Fitting a nanobody to a bacterial globin

The target is a bacterial globin, with this sequence: MKYGELDGSFLAAGGESGIFSLVEDFYRQMETLPQAKLIRSMHPDDLTESIDKLARFLCAWLGGPKLYREKYGAISIPRAHQHLSISTTERDAWLLCMQKALLNTDYTDDFQQYLLRQLAVPANRCVNAA

The site is a mostly helical surface where leucines lie among polar and charged side chains. The binder is a nanobody, numbered sequentially along its chain, and it starts as: EVQLVESGGRLVRTGGSLRLSCAASGSTSRIVNLGWFRQAPGKEREVVALIMIWLGIPWHADFVKGRFTISRDNAKNTVYLQMNSLKPEDTAVYYCAAETRRGGALYWGQGTQVTVSS

Backbone model:
Amino acid sequence: MKYGELDGSFLAAGGESGIFSLVEDFYRQMETLPQAKLIRSMHPDDLTESIDKLARFLCAWLGGPKLYREKYGAISIPRAHQHLSISTTERDAWLLCMQKALLNTDYTDDFQQYLLRQLAVPANRCVNAA
Amino acid sequence: EVQLVESGGRLVRTGGSLRLSCAASGSTSRIVNLGWFRQAPGKEREVVALIMIWLGIPWHADFVKGRFTISRDNAKNTVYLQMNSLKPEDTAVYYCAAETRRGGALYWGQGTQVTVSS
Repeated sequence: MKYGELDGSFLAAGGESGIFSLVEDFYRQMETLPQAKLIRSMHPDDLTESIDKLARFLCAWLGGPKLYREKYGAISIPRAHQHLSISTTERDAWLLCMQKALLNTDYTDDFQQYLLRQLAVPANRCVNAA
Repeated sequence: EVQLVESGGRLVRTGGSLRLSCAASGSTSRIVNLGWFRQAPGKEREVVALIMIWLGIPWHADFVKGRFTISRDNAKNTVYLQMNSLKPEDTAVYYCAAETRRGGALYWGQGTQVTVSS
């Protein structure tokens, strides 16, 4: 259960293609869940770039290739979101969308739980409103 | 298989308080979300509050923020909804719901009626 060492988490997520599939489903959840209505409204109508950015970020974040940096350059998660009013409600809706997408994967229960807990860290760093 | 039993719904006055309970039984170790929905007459069922079990984080709909609080007793597999500052528009059947791992099956209780009088 060493998901965060070397590229173990990246491989456990199914590599690049698995992570892109996860992120595509994540955004489908955001489009359909009532709890995600506000965070969906913070995204453009066309989610193609949103999907690409998040999937590439997660590849590197899970110990895989630095695909975000290669295409978009360096990122600061809090700075990239500072123009948005993001409360704990939006963070929690974001995490719910990710949980729903994880439930649709063939990942093990342990890996789904691990990944969701780890993603709560960057999600929390985006919170900038009371 | 998960079974959910709600209790606590009744008639209360505007401004009053009420606590709903939901006891989960069966395959409860597979529950990943546990919470409350409500359905007023002629309206669609809507999410009120839930707890993401793996994170222990509650979520509350905007229309109940500051008034309702979801909580959980892990030892008893019971979720509660503390409802304060009740309004007539909170009148609805409140359903406990559980979402389980694998297939994302959603289980519902039978519902408990909450009626808020003027």

Every structure and every effect on binding described here is computed rather than measured.

The first design makes the edit Leu50Lys in the binder's CDR2 loop, where the leucine rests against target Leu96. Predicted affinity turns out far lower, and the starting design remains the running best. The variant cannot be placed reliably on the target, probably because a charge now sits where two nonpolar side chains met.

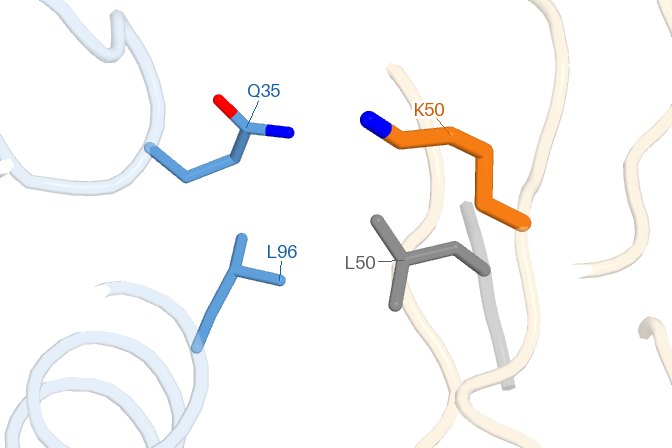
Leu50Lys is shown near target Gln35 and Leu96, with the old side chain gray, the new one orange and target residues blue. These views use one predicted model apiece and draw its polar contacts as dashes; a bond that most other predictions lack is treated as absent in the text.

Ile57Val shortens a CDR2 side chain that touches target Asp92. With this edit, modelled binding holds steady, and isoleucine stays. Valine still reaches Asp92, which suggests that the extra carbon contributes little.

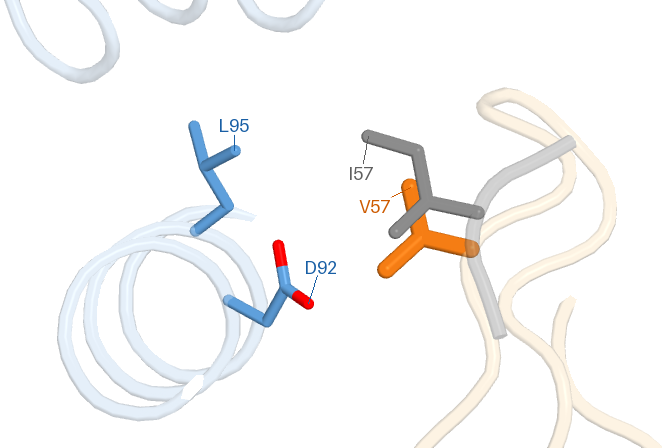
Ile57Val is shown beside target Asp92 and Leu95.

Trp54Leu replaces a CDR2 tryptophan that lies against target Gln112 and Gln113 and makes a backbone hydrogen bond to target Arg117. Its predicted effect is to improve binding, and this design becomes the running best. Leucine gives up the hydrogen bond and settles against target Gln113, Leu116 and Arg117, while binder Val32 and Met52 gain contacts with target Gln99. The smaller side chain may let the loop seat more snugly.

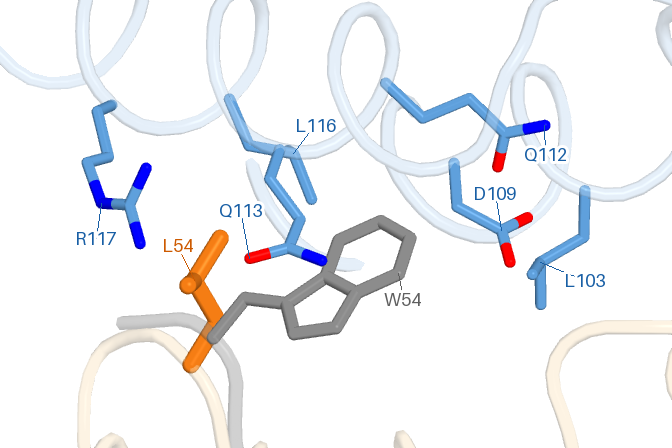
Trp54Leu is shown with target Gln112, Gln113, Leu116 and Arg117.

Ile57Met puts a longer, flexible side chain at the contact with target Asp92. The variant is predicted to bind much like the running best and is not kept. Methionine also reaches target Leu95, but binder Val32 loses its backbone hydrogen bond to target Gln99, so gains and losses may cancel.

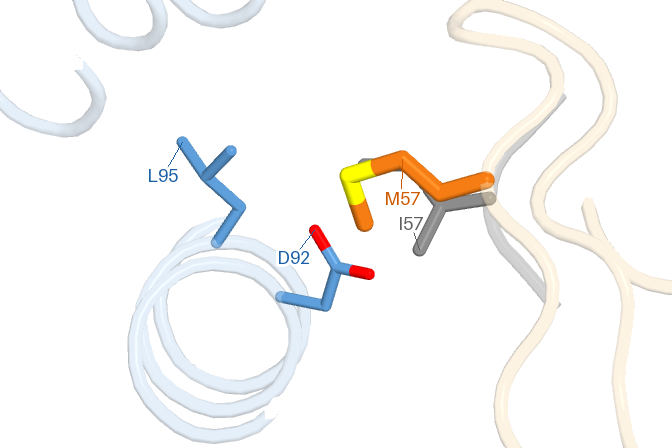
Ile57Met is shown next to target Asp92 and Leu95.

Asn33Leu changes a CDR1 residue that hydrogen-bonds to target Gln99. Computed affinity comes out lower, so asparagine stays. Leucine touches target Leu96 and Lys100, but it cannot make the hydrogen bond, and the one from binder Val32 to target Gln99 also disappears. Nonpolar contact apparently does not repay the loss of these polar partners.

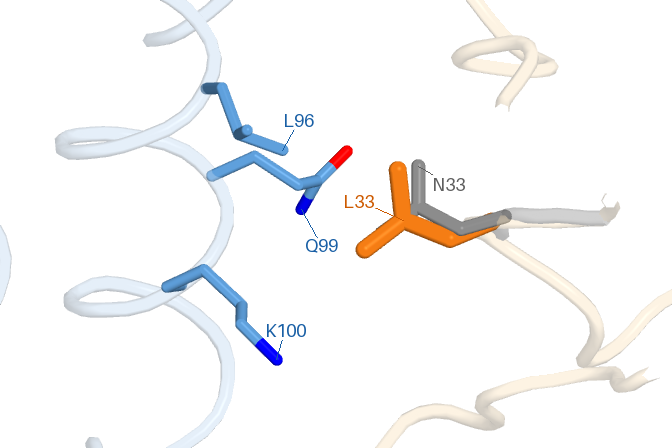
Asn33Leu is shown with target Leu96, Gln99 and Lys100.

Leu55Tyr brings an aromatic ring to a CDR2 position lying against target Arg117. With this edit, predicted binding weakens sharply, and leucine is retained. No dependable bound arrangement emerges, so there are no new contacts to inspect. The longer, rigid side chain may simply not fit.

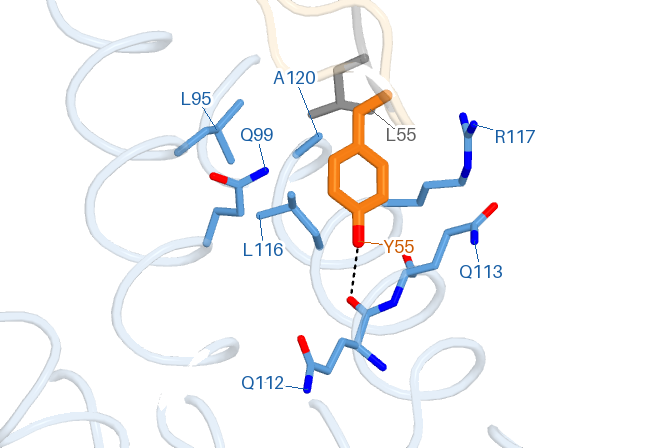
Leu55Tyr is shown among target residues including Leu95, Leu116 and Arg117.

The next design combines Val32His/Leu55His/Ile57Trp/Trp59Ser. In CDR1, Val32 touches target Leu103 and makes its backbone hydrogen bond to target Gln99; in CDR2, Leu55, Ile57 and Trp59 meet target Arg117, Asp92 and Gln35, respectively. The combination is predicted to reduce binding and is set aside. The binder shifts, with His55 meeting target Leu116 and Trp57 meeting target Leu95, Leu116 and Ala120. Binder His32 and Ser59 keep the contacts with target Leu103 and Gln35, but the hydrogen bond goes, and binder Leu54 leaves target Leu116 and Arg117. This displacement may explain the loss, though no single edit can be blamed.

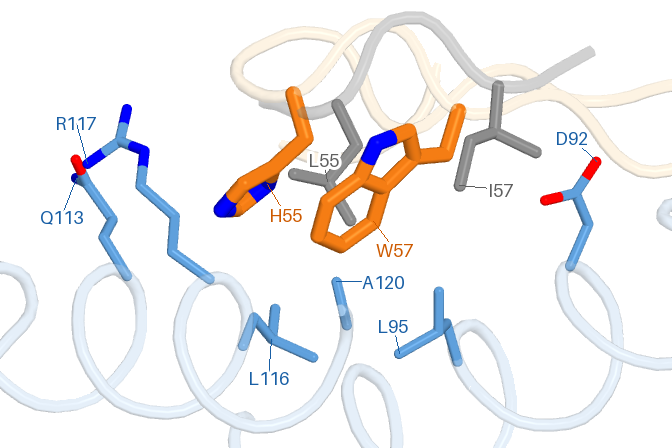
Ile57Trp and Leu55His are shown with target Asp92, Leu95, Leu116, Arg117 and Ala120.

Asn33Gln keeps the amide that bonds to target Gln99 but lengthens its side chain by one carbon. The variant is predicted to be a much weaker binder than the running best and is discarded. Its placement on the target is uncertain. Since leucine also fares poorly here, the position seems to need both a polar group and a short reach.

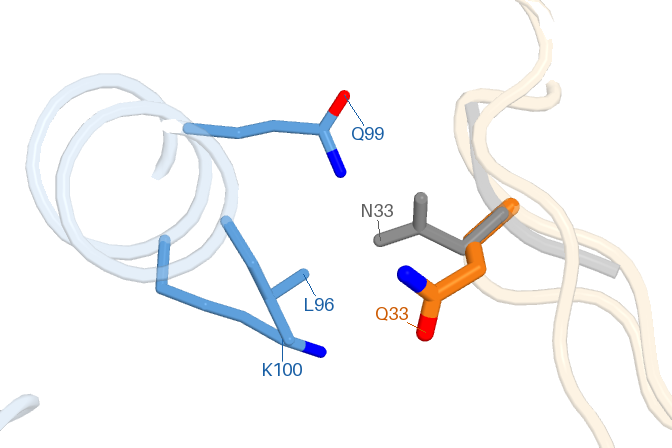
Asn33Gln is shown near target Leu96, Gln99 and Lys100.

Pro58Leu alters a CDR2 residue that only grazes target Asp92. Predicted affinity turns out higher, and the edit joins Trp54Leu in the running best. The new leucine has no persistent target contact, so direct packing does not explain the gain. Elsewhere, binder Val47 and Leu55 pick up target Pro34 and Leu95, respectively, while binder Val32 loses its hydrogen bond. Removing proline's backbone constraint may let the neighbouring residues adjust.

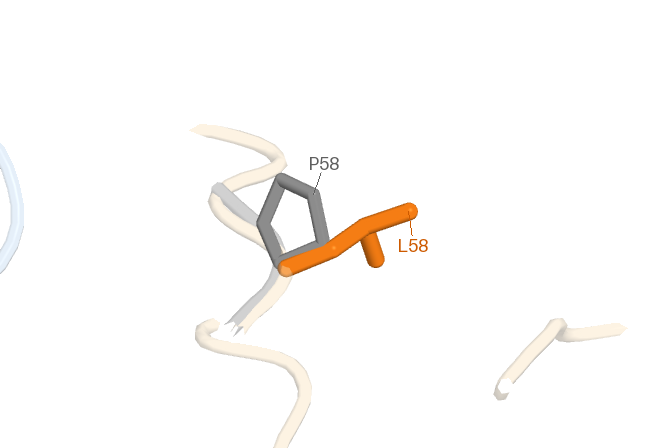
Pro58Leu is shown with no target residue close enough to draw.

Glu99Trp replaces a CDR3 glutamate that touches target Leu103 and forms a salt bridge with target Lys100. With this edit, modelled binding weakens greatly, so glutamate stays. Tryptophan touches only the lysine and offers it no opposite charge. The lost salt bridge is a likely cause, perhaps compounded by the ring's bulk.

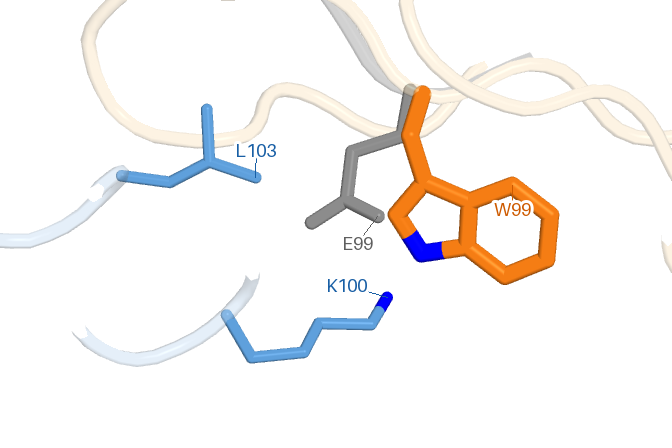
Glu99Trp is shown beside target Lys100 and Leu103.

Arg30Ser/Gly56Asp/Arg102Asn/Ala105Lys changes residues across all three CDRs, none in lasting contact with the target. Together they do essentially nothing to predicted binding and are not carried forward. The replacements also stay clear of the target, which probably explains why the changes in charge matter so little.

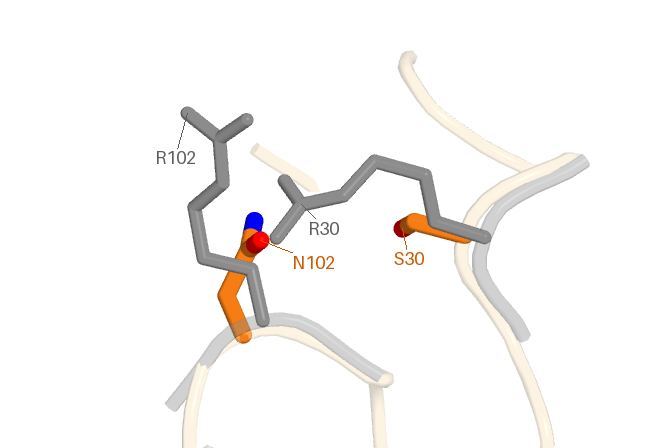
Arg102Asn and Arg30Ser are shown with no target residue near enough to draw.

Leu50Tyr/Met52Leu/Leu54Val/Leu55Trp reshapes the nonpolar face of CDR2. Binder Leu50 and Met52 together cover target Leu95, Leu96 and Gln99, while binder Leu54 and Leu55 cover target Leu95, Gln113, Leu116 and Arg117. The variant is a far weaker predicted binder than the running best and is dropped. It yields no reliable complex. The edits cannot be separated, but the face remains largely hydrophobic, which suggests that shape matters too.

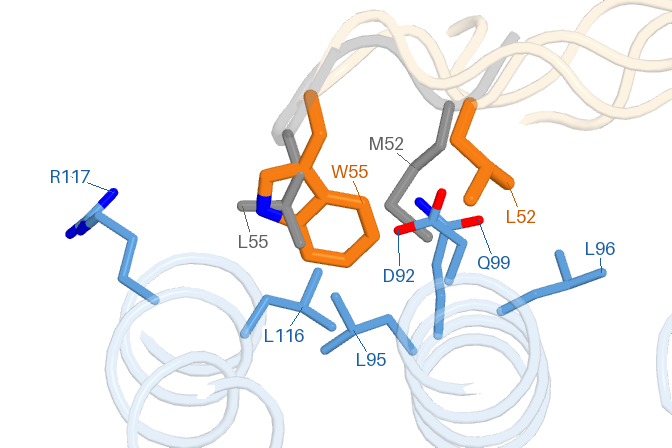
Leu55Trp and Met52Leu are shown with target Leu95, Leu96, Gln99, Leu116 and Arg117.

Gly56Asp/Arg102Asp/Gly103Arg/Ala105Lys changes one CDR2 and three CDR3 residues, none in lasting contact with the target. Computed affinity turns out higher, and all four edits enter the running best. Only binder Arg103 engages the target, making a salt bridge with its Asp106 and a hydrogen bond to the backbone of its Asn104. These bonds could explain the gain, although this design alone cannot assign the credit.

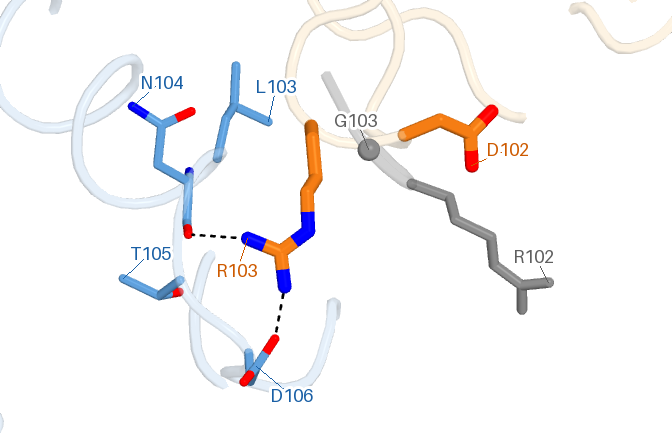
Gly103Arg and Arg102Asp are shown near target Asn104, Thr105 and Asp106.

Arg103Thr puts a short, neutral side chain in place of the arginine that reaches target Asn104 and Asp106. With this edit, predicted binding weakens, and arginine is kept. Threonine makes neither bond, and binder Val47 and Glu99 also lose some packing. Because only one residue changes, the result supports a contribution from the arginine itself, probably through its length and charge.

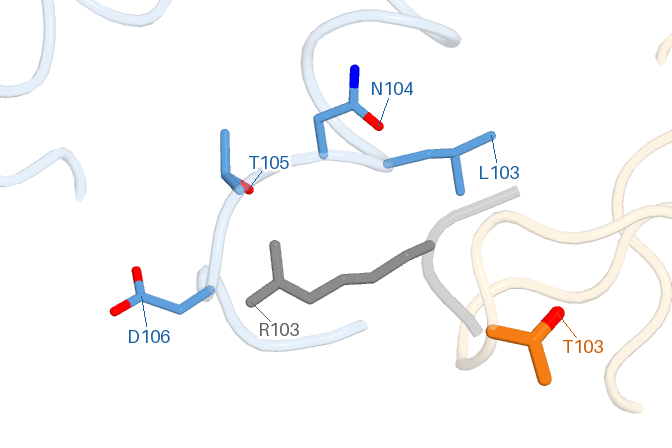
Arg103Thr is shown with target Asn104, Thr105 and Asp106.

Arg101Tyr changes a CDR3 residue that lies against target Asp109. The variant is about equal to the running best in predicted binding and is not adopted. Tyrosine touches target Leu103, Asp109, Gln112 and Gln113 and hydrogen-bonds to the last of these. Binder Val47 and Ile57, however, lose target Pro34 and Leu95, so the wider local contact may be offset elsewhere.

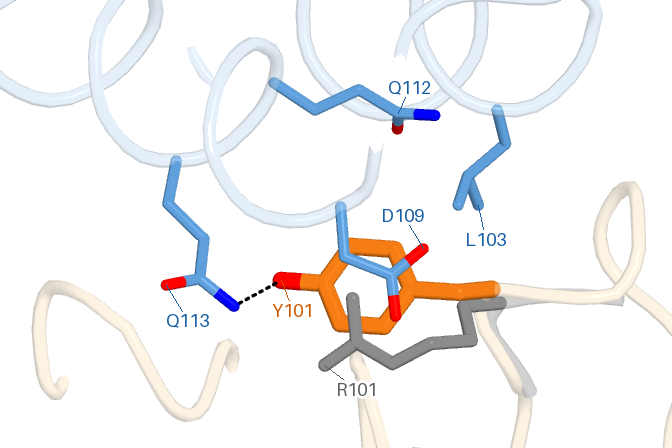
Arg101Tyr is shown among target Leu103, Asp109, Gln112 and Gln113.

The best design overall carries Trp54Leu/Gly56Asp/Pro58Leu/Arg102Asp/Gly103Arg/Ala105Lys. It is predicted to bind far better than the start, with a confidently modelled interface. Its sequence is: EVQLVESGGRLVRTGGSLRLSCAASGSTSRIVNLGWFRQAPGKEREVVALIMILLDILWHADFVKGRFTISRDNAKNTVYLQMNSLKPEDTAVYYCAAETRDRGKLYWGQGTQVTVSS

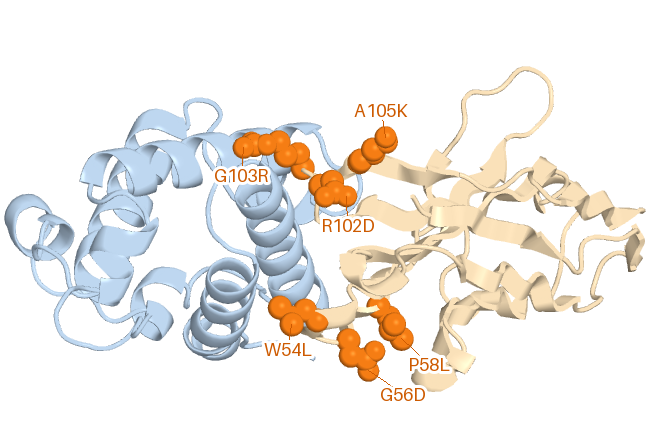
The whole final complex is shown with the target pale blue, the binder pale orange and the side chains that differ from the start as orange spheres.

Against this globin, the predictions favor a CDR2 face of medium-sized nonpolar side chains, with binder Leu50, Met52, Leu54 and Leu55 covering the patch around target Leu95, Leu96 and Leu116. Leucine is preferred to tryptophan at binder position 54 and, apparently indirectly, to proline at 58. Around this face they favor well-matched polar partners: a short amide at binder position 33 for target Gln99, a glutamate at 99 for target Lys100, and an arginine at 103 for target Asn104 and Asp106.

Binder position 57 tolerates valine or methionine, and 101 tolerates tyrosine, without predicted gain. The changes to avoid, on these predictions, are lysine at 50, tyrosine at 55, wholesale reshaping of the CDR2 face, a longer or nonpolar side chain at 33, and loss of the charged partners at 99 and 103.